The target was a HicB-like antitoxin of toxin-antitoxin system domain-containing protein from Chloroflexota.

Target sequence: MDFAKILQSKLEADGSMRHILLYTDEDGAWCASVPSLPGCHSQGATREETLVNIKEAIALYVEALKEDGVPVPDEPEIMVLEQV

Starting minibinder sequence: SEEKEEILEKFVDAIYELLIEFVRFHIRRRRKREEEEEEEEEEEESEEELEEIKRKLKEIKNLIKKFDDDDGDELLRLIEKIENYISIMKKRQ

Predicted complex (target, then binder):
């Protein structure tokens, strides 16, 4: 039995769409954050790895909220990045 | 064997539960900082809670090493991924 696959199935339960910020840090690592879920972050060596990791982080974050009885924040339909 | 697979699956469940426990801790600590603005005494309690999670992960890791095979190696890589999540979320708060 593939144990990584078992964990993956627990982490892939959330099919909702969320906006992410995808960027590189000072060391060149790819990073992602989720504006609607404060503190939800991921990293990876590649953009693709980081996208996989942030999806897992979102699923964990949402499950943690549910276990604490905290409402899951809605995702705004539109987000805009502005410079001020 | 089925018996080994059951034991290893229980390790996966334990690892998942610890990861959820950490994410709950992270969310609660972040919200307290936003609500109160002062947290010196709560910071000490938070560090103890985080160290307990890390201690449990180390204990599971040591038990998995006794398998010394491909299944054990797979689980150790899974724990490494979780330790990375913990590190990223703690650093990025």
């Amino acid at each position: 039995m593939d144990f990584a696959k078992i964990l993956q199935s627990k982490l892939e339960a959330d099919g909702s769409m969320r906006h992410i910020l995808l960027y590189t840090d000072e060391d060149g690592a790819w990073c992602a954050s989720v504006p609607s879920l404060p503190g939800c972050h991921s990293q990876g060596a590649t953009r693709e790895e980081t996208l996989v990791n942030i999806k897992e982080a979102i699923a964990l974050y949402v499950e943690a909220l549910k276990e604490d009885g905290v409402p899951v924040p809605d995702e705004p339909e539109i987000m805009v990045l502005e410079q001020v | 064997s089925e018996e080994k697979e059951e034991i290893l699956e229980k390790f996966v469940d334990a690892i998942y539960e610890l990861l959820i426990e950490f994410v709950r801790f992270h969310i609660r600590r972040r919200r307290k900082r936003e609500e109160e603005e002062e947290e010196e005494e709560e910071e000490e309690e938070s560090e103890e809670e985080l160290e307990e999670i890390k201690r449990k992960l180390k204990e599971i890791k040591n038990l998995i090493k006794k398998f010394d095979d491909d299944d054990g190696d797979e689980l150790l890589r899974l724990i490494e991924k979780i330790e990375n999540y913990i590190s990223i979320m703690k650093k990025r708060q």

All structures and effects described here came from computation, and none was measured in an experiment.

## Step 1: E5F and L19E

In the binder's first helix, Glu5 lay against the target's Met1, and Leu19 against the target's Leu60. With both substitutions, predicted affinity fell sharply, and the starting design remained the template. No reliable binding pose emerged. A carboxylate beside a leucine may have been costly, although Phe5 could also have contributed.

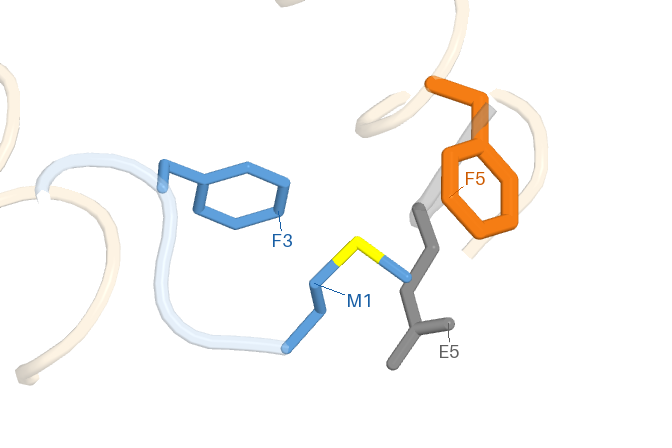
E5F overlaid on the template's pose near target Met1 and Phe3, with the old side chain gray, the new one orange and target residues blue. In every panel, a dashed line is a polar contact in that particular model; the description keeps to bonds found in a majority of the models.

## Step 2: D13K and Y16F

Binder Asp13 formed a salt bridge with target Lys10, while Tyr16, a helical turn away, rested on target Leu7, Lys10 and Leu11. Predicted affinity dropped steeply, and the pair was discarded. The variant could not be placed with confidence. Turning an ion pair into two neighboring positive charges was a plausible cause, but the loss of the tyrosine hydroxyl was not tested separately.

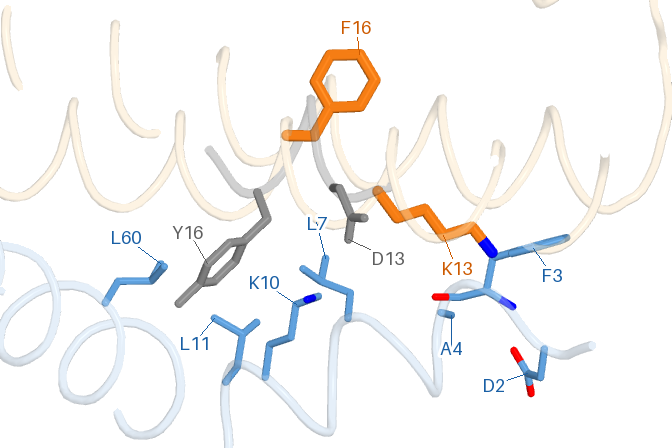
D13K and Y16F overlaid on the template's pose, with target residues including Leu7, Lys10 and Leu11.

## Step 3: L19A and I88R

Binder Leu19 touched target Leu60, and Ile88, in the third helix, lay across the target strand formed by His41, Ser42 and Gln43. A large fall in predicted affinity left the template unchanged. The binding geometry became uncertain. Alanine may have left a gap beside Leu60, or the long, charged arginine may have fitted poorly against the strand.

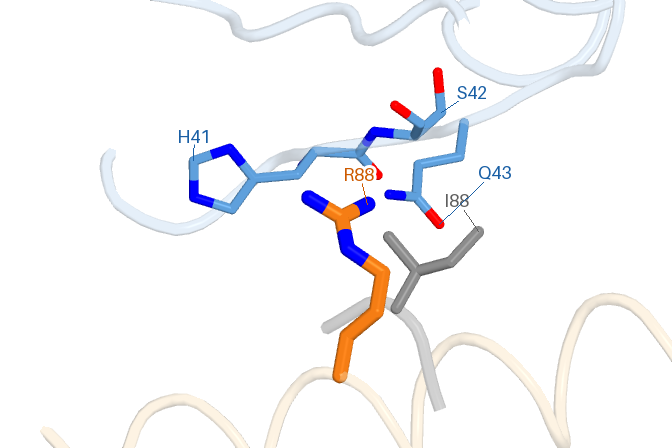
I88R beside target His41, Ser42 and Gln43.

## Step 4: R30T and K81P

The binder's Arg30 leaned on a target loop at Pro38 and Gly39, and its Lys81 paired with target Glu56. This combination lowered predicted affinity greatly and was dropped. It gave no dependable pose. Proline lacks both lysine's charge and the backbone NH a helix needs, and threonine has little of arginine's reach, so either could have been responsible.

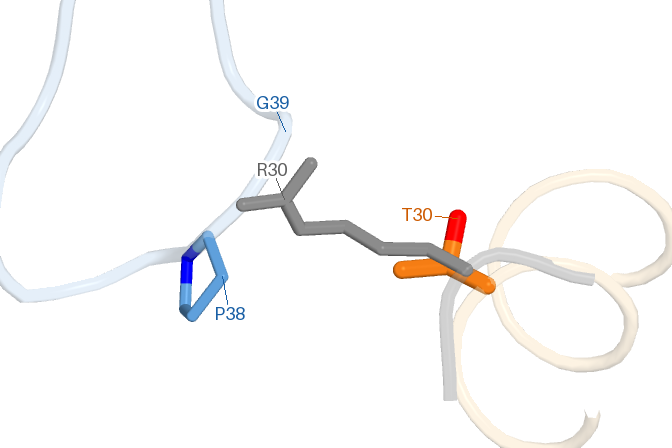
R30T beside target Pro38 and Gly39.

## Step 5: E5I and K81R

Binder Glu5 contacted target Met1, and Lys81 made the salt bridge to target Glu56. Predicted affinity fell far below that of the template, which was retained. No convincing complex formed in the model. Arginine preserves the positive charge, so the contacts offered no clear explanation; its bulkier tip or the hydrophobic Ile5 may have been at fault.

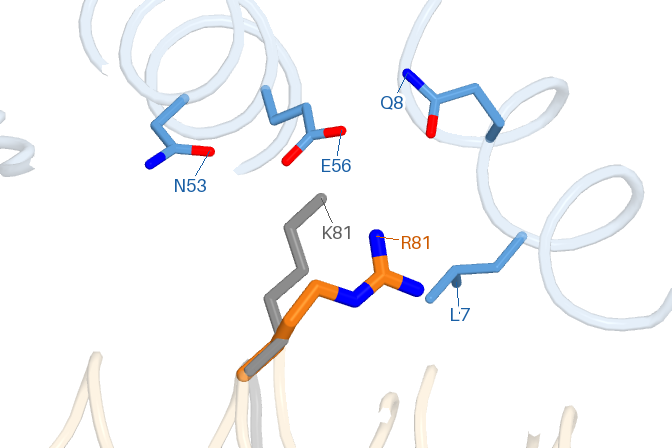
K81R overlaid on the template's pose, with target Leu7, Gln8, Asn53 and Glu56.

## Step 6: R24H and I27E

Binder Arg24 lay along target Ala64 and formed salt bridges with Glu67 and Asp68. Nearby, binder Ile27 nestled against target Tyr61 and Leu65. The pair was rejected after a steep fall in predicted affinity. The pose was unresolved. Histidine is shorter than arginine and mostly neutral, while glutamate put a charge on a nonpolar patch, so both kinds of interaction probably suffered.

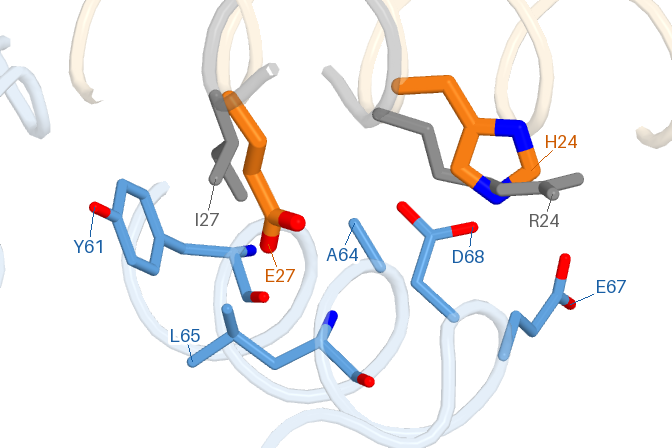
R24H and I27E overlaid on the template's pose, with target Tyr61, Ala64, Leu65, Glu67 and Asp68.

## Step 7: Y16S and R28H

The ring of binder Tyr16 covered target Leu7, Lys10 and Leu11, and binder Arg28 paired with target Asp68. Predicted affinity decreased heavily, so neither substitution was kept. The model found no trustworthy arrangement. Serine could not cover the same surface, and histidine would make a poor ionic partner, though their shares of the loss were unknown.

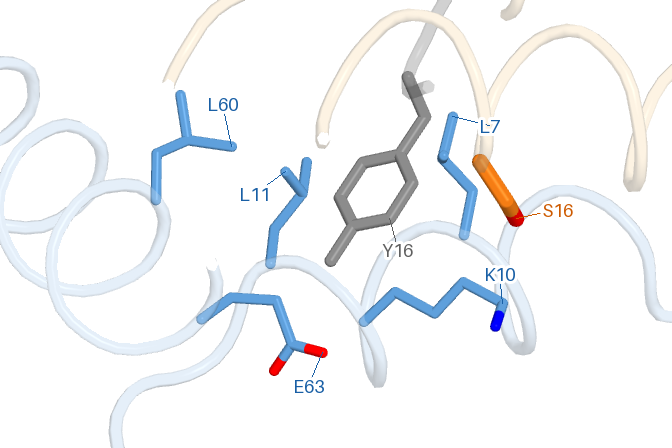
Y16S with target Leu7, Lys10, Leu11, Leu60 and Glu63.

## Step 8: I88A

Binder Ile88 sat on target His41, Ser42 and Gln43. With alanine there, predicted affinity held about level, and the template kept isoleucine. Ala88 still touched the same stretch of strand. This suggested that the helix passed close to the target here and that isoleucine's extra bulk added little.

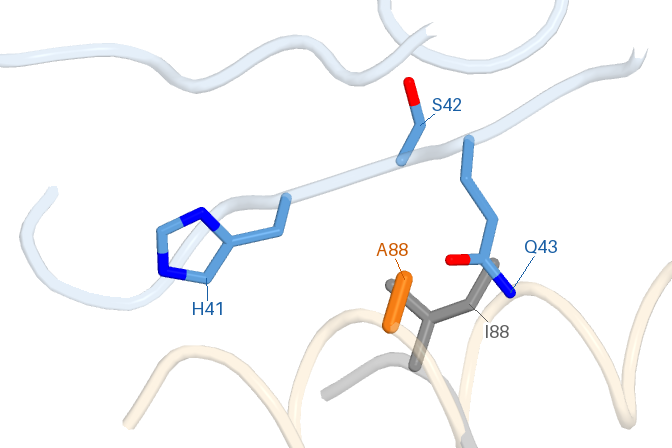
I88A beside target His41, Ser42 and Gln43.

## Step 9: E5D

Binder Glu5 met the target at its N-terminal Met1. Shortening it to aspartate made no appreciable difference to predicted affinity and was not carried forward. Asp5 kept both the contact and the negative charge, so exact length seemed unimportant at this edge of the interface.

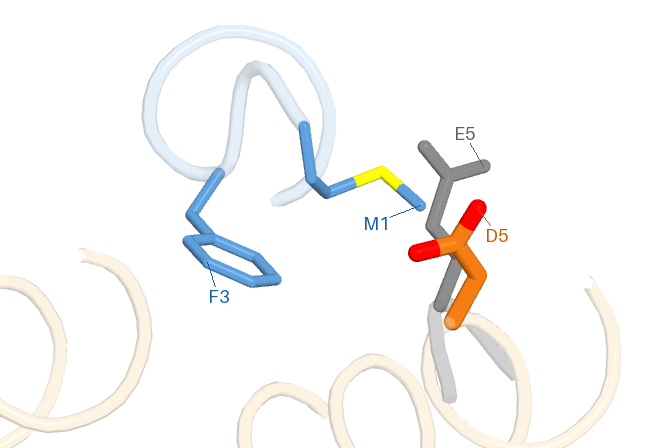
E5D near target Met1 and Phe3.

## Step 10: I88V and R92H

Near the binder's C terminus, Ile88 contacted target His41, Ser42 and Gln43, and Arg92 also rested on His41. Predicted affinity rose, and this variant became the template. Val88 and His92 kept the same partners, and binder Tyr85 gained packing against target Glu56. The more compact side chains may have let the third helix settle better, but neither could be credited alone.

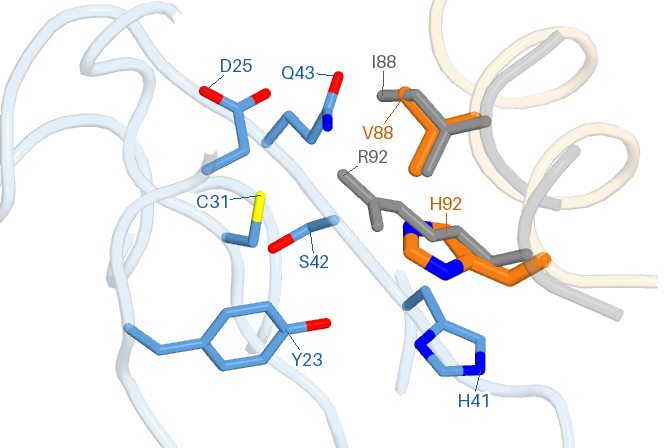
I88V and R92H with target residues including His41, Ser42 and Gln43.

## Step 11: L8F and K91D

Binder Leu8 pressed against target Phe3, and in the current template Lys91 hydrogen-bonded to target Gln43. These substitutions brought a large fall in predicted affinity and were set aside. No well-defined pose remained. Phenylalanine may have crowded Phe3, or aspartate may have been too short to reach Gln43.

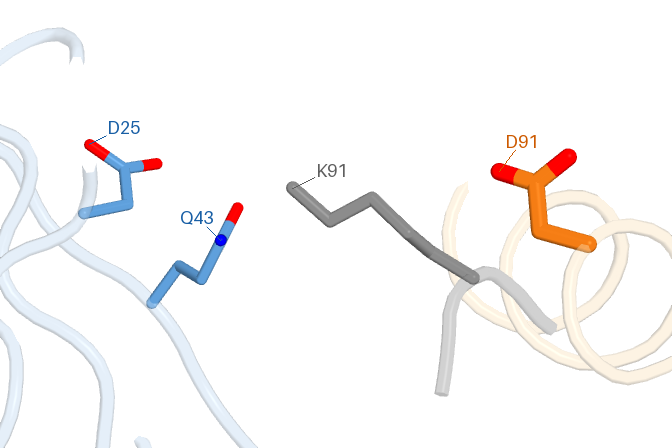
K91D overlaid on the template's pose, with target Asp25 and Gln43.

## Step 12: I27M and L75P

The binder's Ile27 touched target Tyr61 and Leu65, while its Leu75, in the third helix, touched target Phe3. Predicted affinity sank markedly, and the template stood. Met27 kept isoleucine's partners and added Ala64, but Pro75 made no stable contact. Binder Asp71 also left Phe3, and Tyr85 lost its packing on target Asn53 and its hydrogen bond to Glu56. Losses spread along the third helix pointed to distortion by proline as the likelier cause.

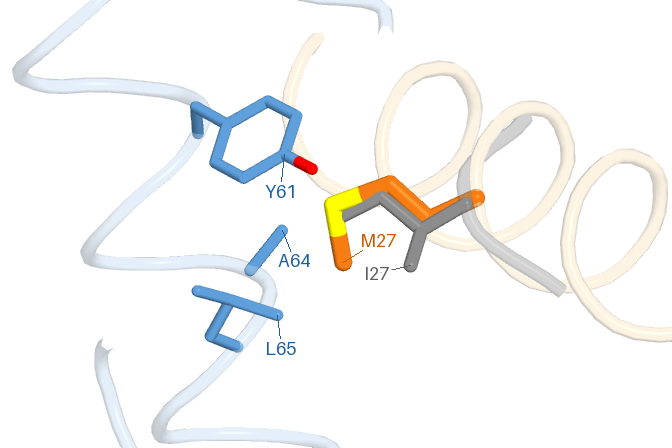
I27M with target Tyr61, Ala64 and Leu65.

## Step 13: E17R and L78I

Binder Glu17 sat near the like-charged target Glu67, and binder Leu78 contacted target Leu7. Predicted affinity was essentially unchanged, and the pair was not adopted. Arg17 removed the like-charge pairing but found no lasting partner, while Ile78 kept Leu7 and added Ala4. Unless the effects canceled, neither the repulsion nor the added contact seemed to matter much.

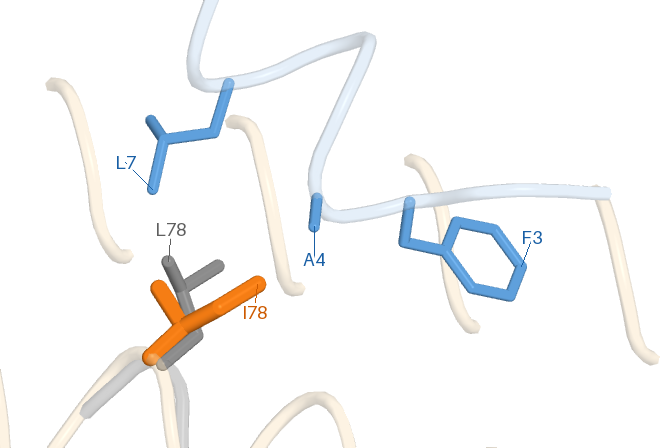
L78I with target Phe3, Ala4 and Leu7.

## Step 14: L19F and V23I

Binder Leu19 and Val23 both touched target Leu60, and Val23 also reached Tyr61 and Ala64. Together the substitutions reduced predicted affinity severely, and both were discarded. Phe19 stayed on Leu60, but Ile23 lost it. Binder Arg28 lost its salt bridge to target Asp68, and Tyr85 its packing on Glu56. The new shapes, placed a turn apart, may have shifted the binder on the target helix.

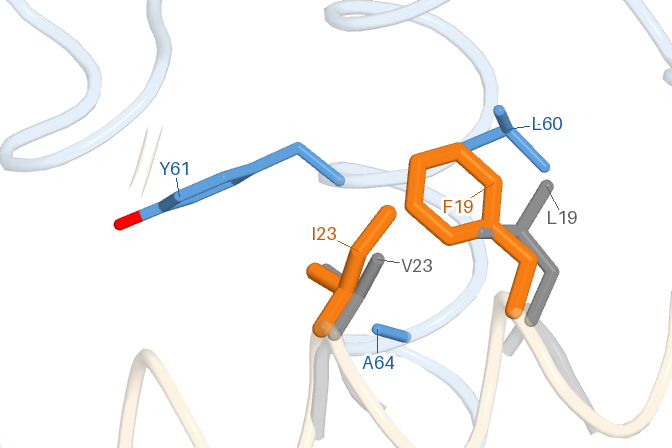
L19F and V23I with target Leu60, Tyr61 and Ala64.

## Step 15: I20W

Binder Ile20 fitted against target Leu60 and Glu63. Tryptophan caused a steep drop in predicted affinity, so isoleucine stayed. The variant had no credible pose. Because this substitution came alone, the loss belonged to position 20, where the large, rigid indole probably lacked room between the helices.

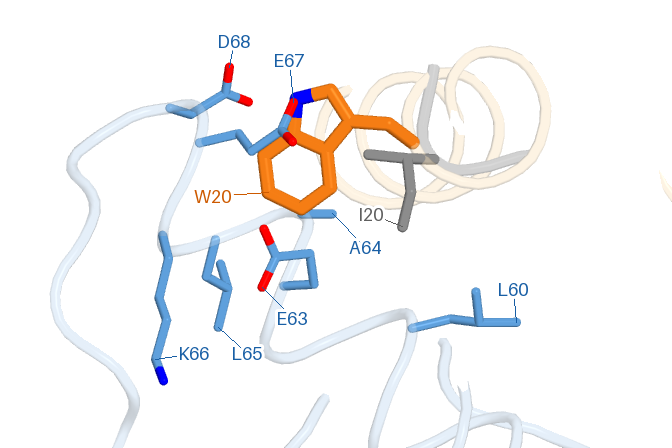
I20W overlaid on the template's pose, with target Leu60 and Glu63 through Asp68.

## Step 16: R24K

Binder Arg24 ran along target Ala64, Glu67 and Asp68 and formed salt bridges with both acids. Lysine left predicted affinity about where it was, and the template kept arginine. Lys24 preserved the packing and the bridge to Glu67 but not that to Asp68, and binder Glu21 now lay near the like-charged Glu67. A long, positive side chain therefore appeared sufficient.

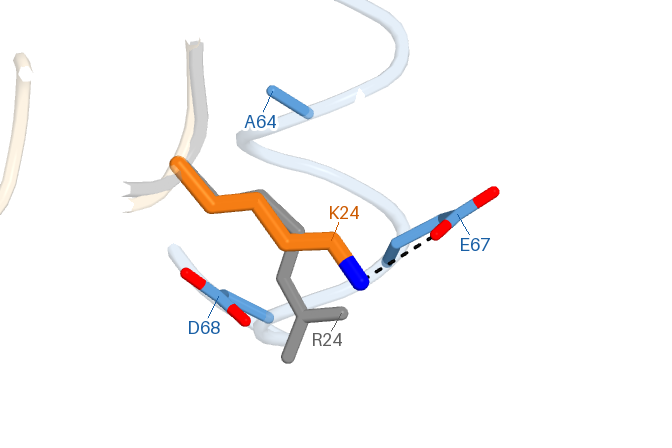
R24K with target Ala64, Glu67 and Asp68.

## Step 17: V23F

Binder Val23 faced target Leu60, Tyr61 and Ala64. With phenylalanine, predicted affinity rose, giving a new template. Phe23 kept Leu60 and Tyr61 and exchanged Ala64 for Ala57. Binder Leu19 gained packing on target Leu7, Lys81 on Glu56 and Met89 on His41, although Tyr85 lost its packing on Asn53. The ring probably filled space beside the small Ala57 that valine could not reach. The loss in step 14 thus seemed to reflect isoleucine's branched shape or the accompanying Phe19, rather than simple lack of room at position 23.

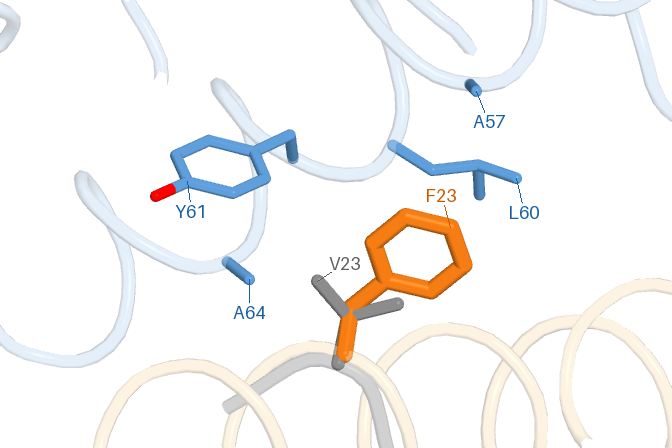
V23F with target Ala57, Leu60, Tyr61 and Ala64.

## Step 18: D13N and K81N

Binder Asp13 paired with target Lys10, while Lys81 both packed against target Glu56 and formed a salt bridge with it. Predicted affinity fell drastically, and the template was retained. The model could no longer position the binder reliably. Neutral asparagine can sustain neither salt bridge, which probably explained the loss, though the two substitutions were not separated.

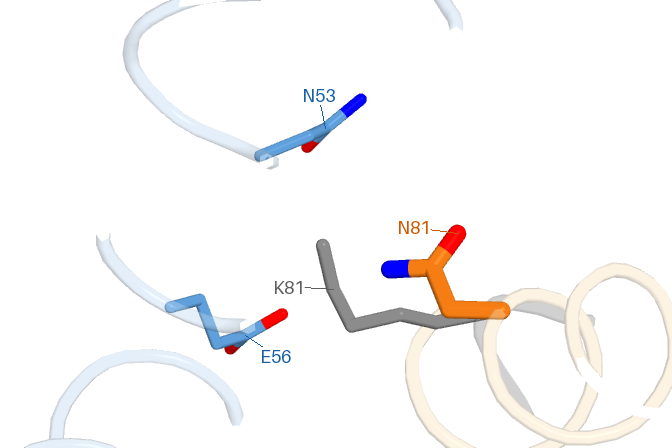
K81N overlaid on the template's pose, with target Asn53 and Glu56.

## The resulting design

The best design was the template from step 17, carrying V23F, I88V and R92H. Its predicted affinity was far above that of the starting design, and its interface was modelled with confidence.

Final sequence: SEEKEEILEKFVDAIYELLIEFFRFHIRRRRKREEEEEEEEEEEESEEELEEIKRKLKEIKNLIKKFDDDDGDELLRLIEKIENYISVMKKHQ

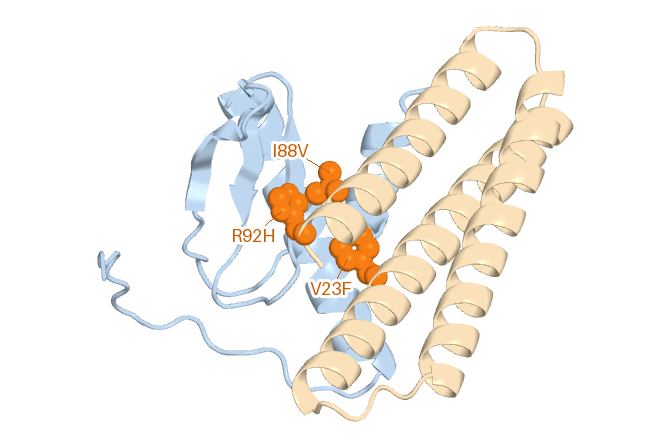
The final complex, with the target pale blue, the binder pale orange and the side chains that differ from the start as orange spheres.

The predictions favored a first helix with a well-fitted hydrophobic face: Leu19, Ile20, Phe23 and Ile27 against the target surface around Ala57, Leu60, Tyr61 and Leu65. An aromatic ring helped at position 23, whereas tryptophan at 20 was strongly disfavored. Binder Leu8, Val12, Tyr16 and Leu75 covered the target's N-terminal helix from Phe3 toward Leu11. On the third helix, Tyr85 hydrogen-bonded to target Asn53 and Glu56, and compact Val88 and His92 together suited the strand around His41.

Around this core, the predictions favored complementary charges: an acid at binder position 13 for target Lys10, lysine at 81 for Glu56, arginine or lysine at 24 for Glu67, and arginine at 28 for Asp68. They argued against removing those charges, placing acids at 19 or 27, shrinking Leu19 or Tyr16, putting large hydrophobic residues at 5, and introducing proline into the third helix. These cautions came from paired substitutions, so each was less certain than the results for I20W and V23F.